The target is the glycine cleavage system H protein.

Target sequence: MADLHYPADLRYTKEHEWIRVEGNVGTVGITAFAQDQLGDVVFVEVPAVGAEVVQGKQFGTVESVKTVSDLFSPVSGKVVEVNKALEDHPELVNQDPYGQGWMIKVELKDPAELDALMDSAAYQAFLKEAGH

Starting minibinder: MSLLEEYEEERALNIKRVAMYQRLLAHPENSSPAKVAKARKRLVTYQADLVDVEEKIRRYKAQ

Every structure and effect described here comes from computational prediction, and none has been measured.

Imagine a mutant that differs from the incumbent, our best design so far and for now the starting one, only by L13Y and R17K. How would its affinity compare? It is predicted to be much lower. On the binder's first helix, L13 rests against the target's T67 and V68, and R17 forms a salt bridge with the target's E63. The mutant has no reliable placement on the target. Tyrosine may be too bulky, or lysine may keep the charge without arginine's reach, but the two effects cannot be separated.

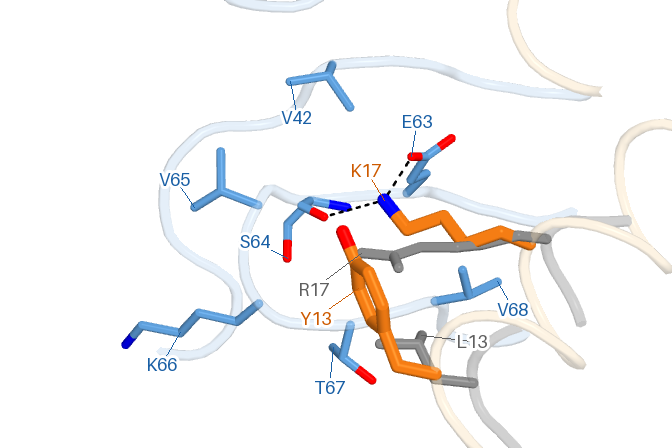
Binder substitutions R17K and L13Y near target E63, T67 and V68, with old side chains gray, new ones orange and target residues blue. Only one of the repeated predictions is pictured each time, with dashes for its possible hydrogen bonds; the discussion ignores those that don't recur across predictions.

Suppose M20E, Y21A and R23Q were introduced. What would happen to binding? It is expected to weaken sharply, and no convincing complex emerges. Along the first helix, M20 touches the target's F43, E45, T61 and E63; Y21 lies against F43 and hydrogen-bonds to E63; and R23 forms a salt bridge with E45 and a hydrogen bond with T61. Adding an acid among acids, removing a ring and dropping a positive charge could each be costly.

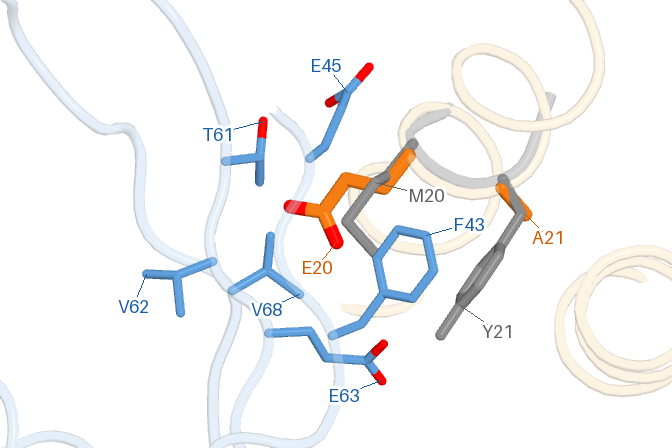
M20E and Y21A, overlaid on the incumbent's pose, near target F43, E45, T61 and E63.

Can we order K35E without worrying about losing binding? No, binding is predicted to drop. K35, on the binder's second helix, lies against the target's F43 and E87. The mutant's position is uncertain, but a plausible reading is that the new glutamate repels E87.

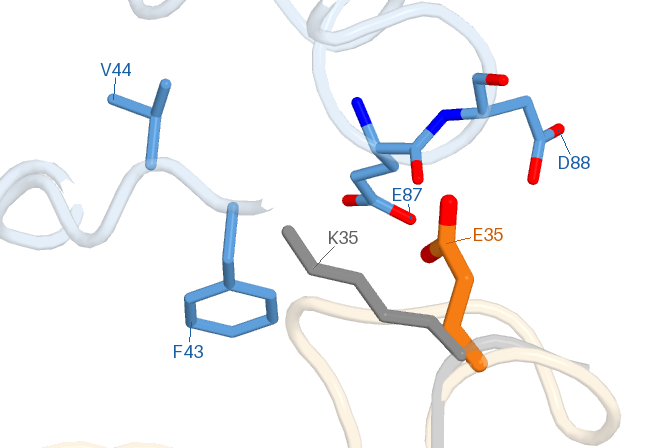
K35E, overlaid on the incumbent's pose, near target F43 and E87.

Would the mutant with L13F and K16Y bind less well than the incumbent? Yes, far less well in the prediction. L13 and K16 sit a helical turn apart, and both touch the target's V68. With rings at both positions, the binder finds no dependable fit. Crowding around this target loop is possible, though we cannot tell which ring matters.

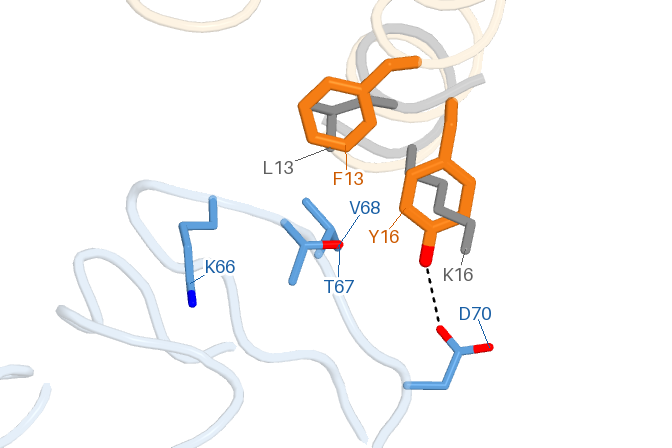
L13F and K16Y near target K66, T67, V68 and D70.

What is the verdict on N30F? Unfavorable, with weaker binding predicted. N30, in the loop between the binder's helices, only grazes the target's E87, so the lost contact hardly explains why the complex becomes uncertain. Perhaps the loop needs a small polar residue to hold its shape.

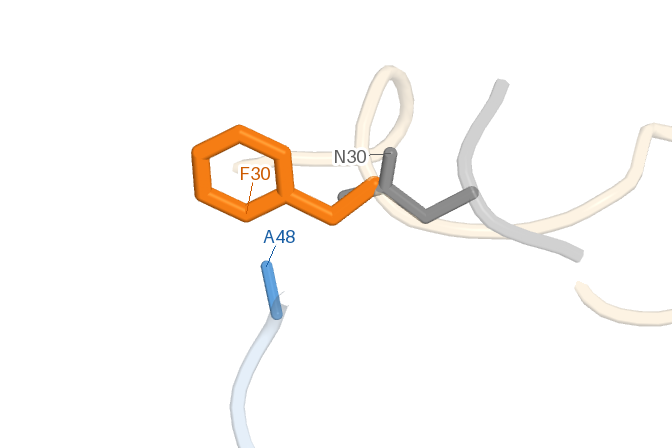
N30F near target A48.

Picture the incumbent with only R17E and Y21F changed. How would its affinity compare? The modelled affinity is lower, and the binding arrangement is unresolved. Both original side chains engage the target's E63. Glutamate turns an attraction into a likely repulsion, while phenylalanine keeps the ring but lacks the hydroxyl for the hydrogen bond. Either could account for the loss.

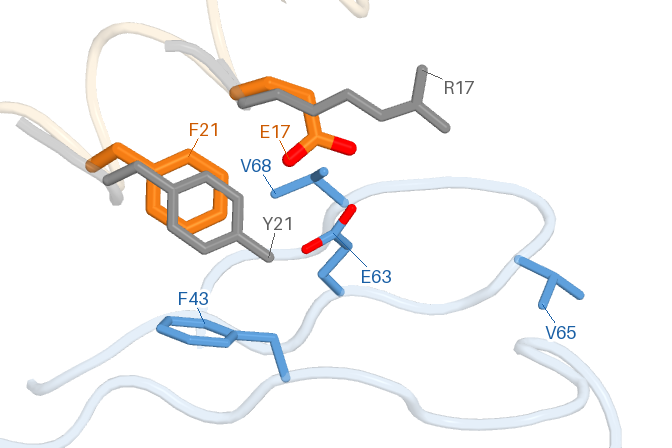
R17E and Y21F near target F43, E63 and V68.

Suppose we introduce K16L and K35R. What happens to binding? It is predicted to fall steeply, with no trustworthy complex. Leucine looks reasonable against the target's V68, and arginine keeps a positive charge beside its F43 and E87. The old contacts do not explain this result, and even mild-looking substitutions can fare badly together.

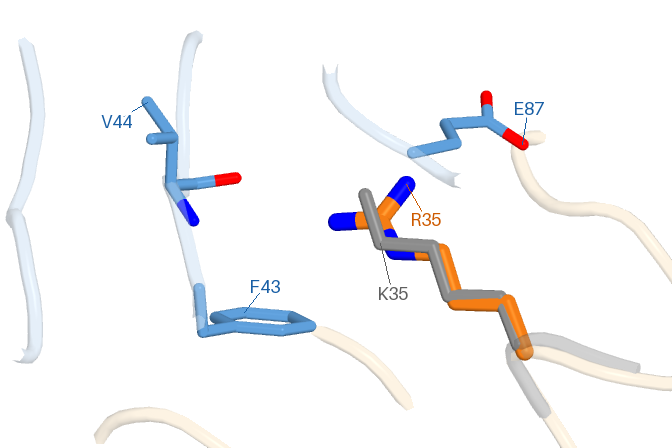
K35R, overlaid on the incumbent's pose, near target F43, V44 and E87.

Could we order R17N with R23A and count on keeping the binding? No, a large drop is expected. The binder gives up both arginines that form salt bridges, to the target's E63 and E45 respectively, and no longer settles in a definite place. Short, neutral side chains presumably cannot stand in for them on this acidic surface.

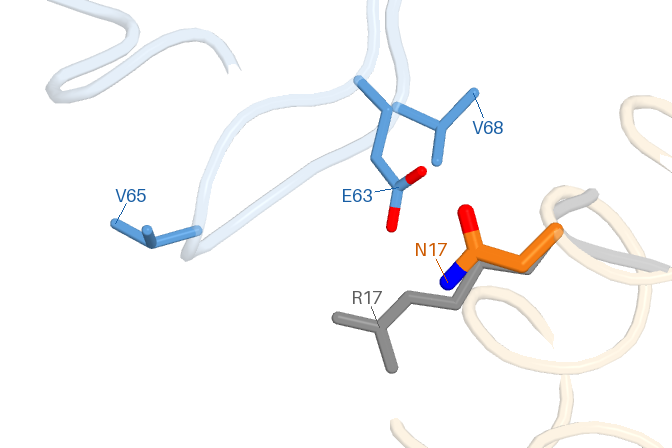
R17N, overlaid on the incumbent's pose, near target E63, V65 and V68.

Would the mutant with K16Y and R42M bind less well than the incumbent? Yes, it is computed to bind much less well, and its placement is unreliable. The binder's R42, on the second helix, only brushes the target's V42, F43 and E63, while K16 leans on V68. Having appeared in two poor mutants, K16Y invites suspicion, but it has company in both.

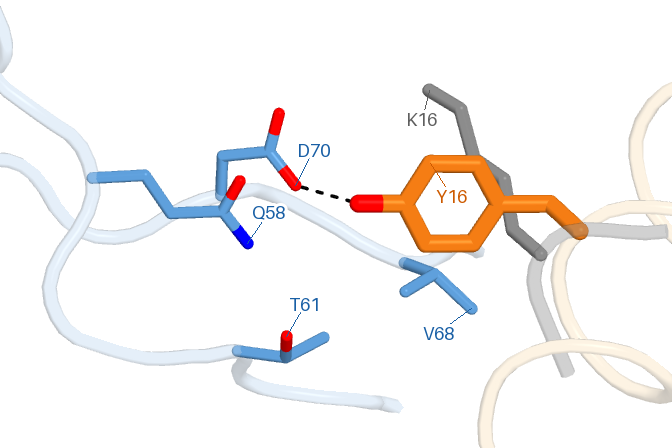
K16Y near target Q58, T61, V68 and D70.

What is the verdict on K35Y with R42L? Favorable: binding is predicted to strengthen, and this mutant becomes the incumbent. Y35 touches the target's F43 and E87 just as lysine did, while L42 makes no lasting contact with the target. The tyrosine ring may suit F43, or leucine may help the binder's own helix, so the credit belongs to the pair. Evidently position 35 can do without a positive charge.

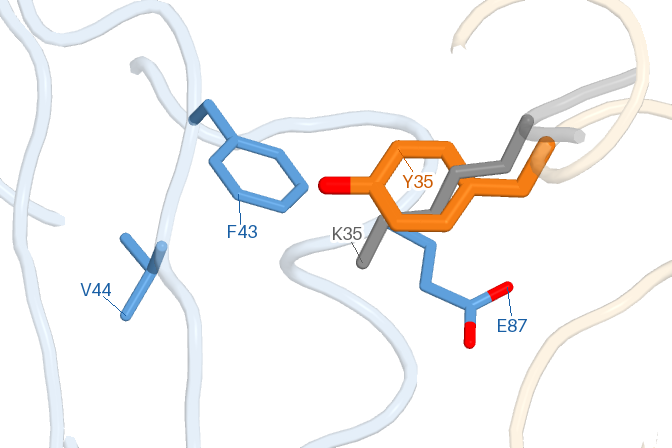
K35Y near target F43, V44 and E87.

Imagine the new incumbent altered only by R23L. How would its affinity compare? It is predicted to be far lower. R23 holds a salt bridge to the target's E45 and a hydrogen bond to its T61. Leucine can make neither, and the mutant has no credible docked position. This single substitution suggests that the site wants a polar partner.

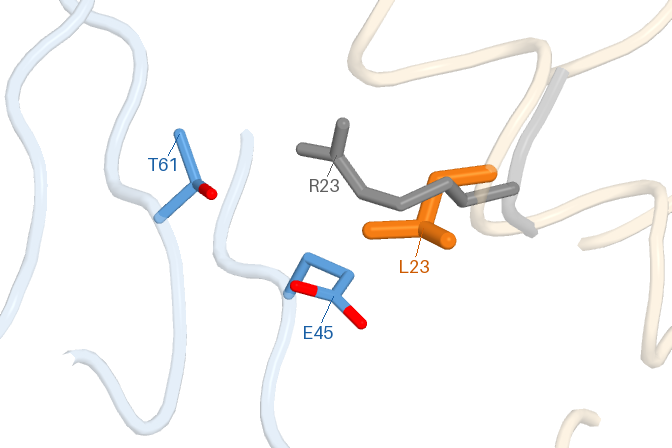
R23L near target E45 and T61.

Suppose M20V and S32A went in. What would become of binding? It is expected to weaken greatly, leaving the complex poorly defined. Short, branched valine probably cannot span the target's F43, E45, T61 and E63 as methionine does, and it is less at home in a helix. In the binder's loop, S32 hydrogen-bonds to the target's E87 through both backbone and side chain, and alanine lacks the hydroxyl. Both changes may contribute.

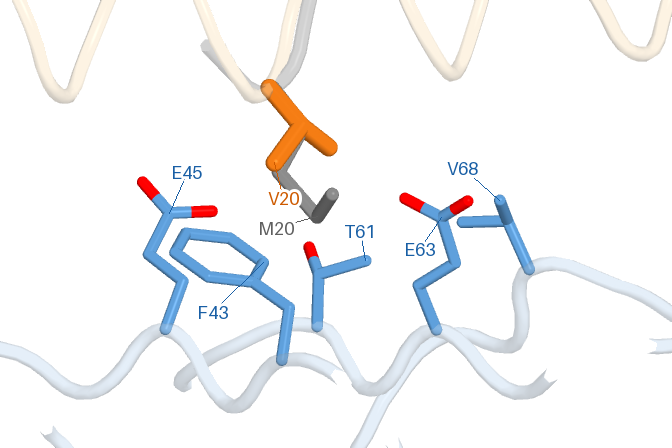
M20V near target F43, E45, T61, E63 and V68.

Can we safely order K16D, R23L and Y35L together? No, predicted binding drops a long way, and no clear fit remains. Aspartate replaces the long chain lying on the target's V68, and leucine replaces the ring beside its F43 and E87. But R23L, which removes the bonds to E45 and T61, is already very damaging alone, so we learn little about the other two.

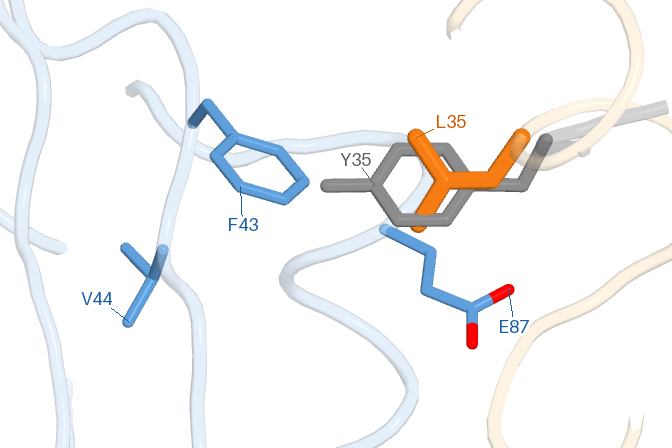
Y35L, overlaid on the incumbent's pose, near target F43, V44 and E87.

Would K16L, R17K and M20E give a mutant that binds less well than the incumbent? Yes, far less well by prediction, with no settled orientation. These substitutions alter the contact with the target's V68, shorten the partner of its E63, and put a negative charge between its E45 and E63. Each has appeared in another poor mutant, but none alone.

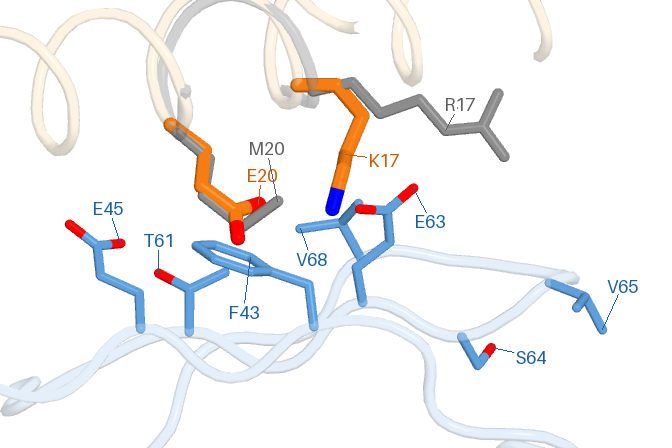
M20E and R17K, overlaid on the incumbent's pose, near target F43, E45, T61 and E63.

What is the verdict on Y35Q? Favorable, with stronger binding predicted, so this mutant takes over as incumbent. Q35 keeps the contacts with the target's F43 and E87, and the interface shifts around it. The binder's L13 trades the target's V68 for K66, M20 trades E45 for V68, and L24 picks up E45, while the backbone of N30 loses a hydrogen bond to the target's K84. A ring is therefore unnecessary at 35. Glutamine may let the binder seat better, offering a polar tip without glutamate's charge.

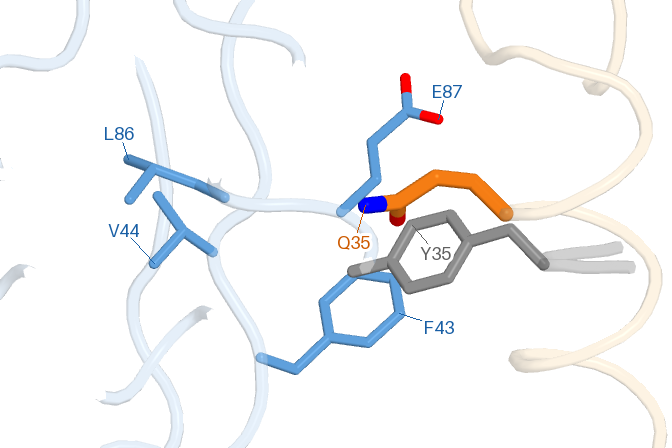
Y35Q near target F43, V44, L86 and E87.

Imagine a mutant that differs from this incumbent by R23H, L24V and K38R. How would its affinity compare? It is predicted to be higher, and all three substitutions are kept. In the Q35 design, R23 has no persistent target contact, whereas H23 hydrogen-bonds to the target's E45. V24 maintains leucine's contacts with F43 and E45. On the second helix, K38 lay against F43, but R38 only skims the target's V42 and F43.

Elsewhere, the binder's N30 gains a hydrogen bond to the target's E45 and contacts with E45 and V46, while the binder's Y46 lets go of E63. Smaller side chains at 23 and 24 may let the loop approach, though no substitution can be credited individually.

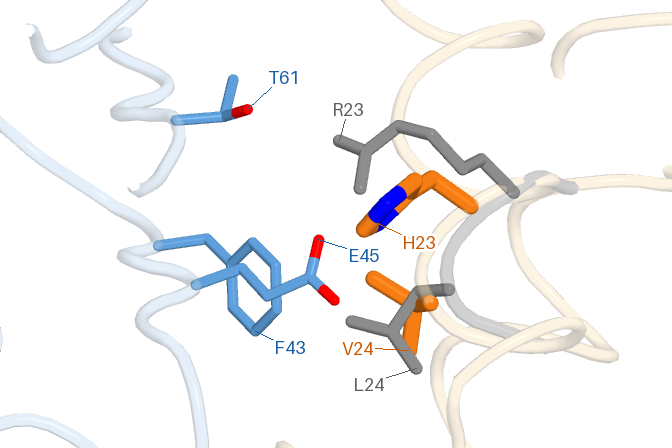
L24V and R23H near target F43, E45 and T61.

This last mutant is the best overall. It carries R23H, L24V, K35Q, K38R and R42L, has a confidently modelled interface, and is predicted to bind far better than the starting design.

Final sequence: MSLLEEYEEERALNIKRVAMYQHVLAHPENSSPAQVARARKLLVTYQADLVDVEEKIRRYKAQ

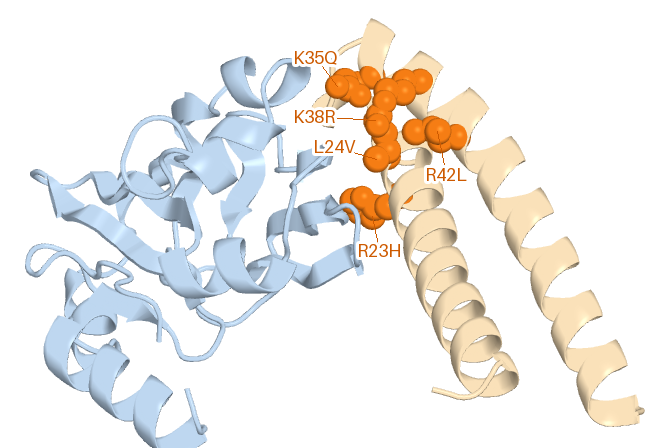
The final complex, with the target pale blue, the binder pale orange and side chains that differ from the start as orange spheres.

So what does this target want? The predictions favor a binder that covers the target's F43 and offers hydrogen-bond donors to its E45, E63 and E87. On the first helix, that means flexible, hydrophobic M20 across F43, T61, E63 and V68, aromatic Y21 against F43 with its hydroxyl on E63, and positive R17 paired with E63. L13 and K16 rest on the target loop from K66 to V68. These five binder residues were only ever changed in combination, so their individual importance is inferred.

Further along, the predictions favor a polar side chain at 23 that can reach the target's E45, such as histidine, beside a modest hydrophobic one at 24. The binder's loop keeps small polar residues: N30 bonds to the target's E45 and the backbone of A48, and S32 bonds to E87. At 35, neutral glutamine does best, lying on F43 and hydrogen-bonding to the backbone of E87.

The clearest things to avoid, each predicted to weaken binding by itself, are leucine at 23, phenylalanine at 30 and glutamate at 35. Mutants with rings at 13 or 16, acids at 16, 17 or 20, or shorter side chains at 17 or 20 are also disfavored, though there the blame is shared.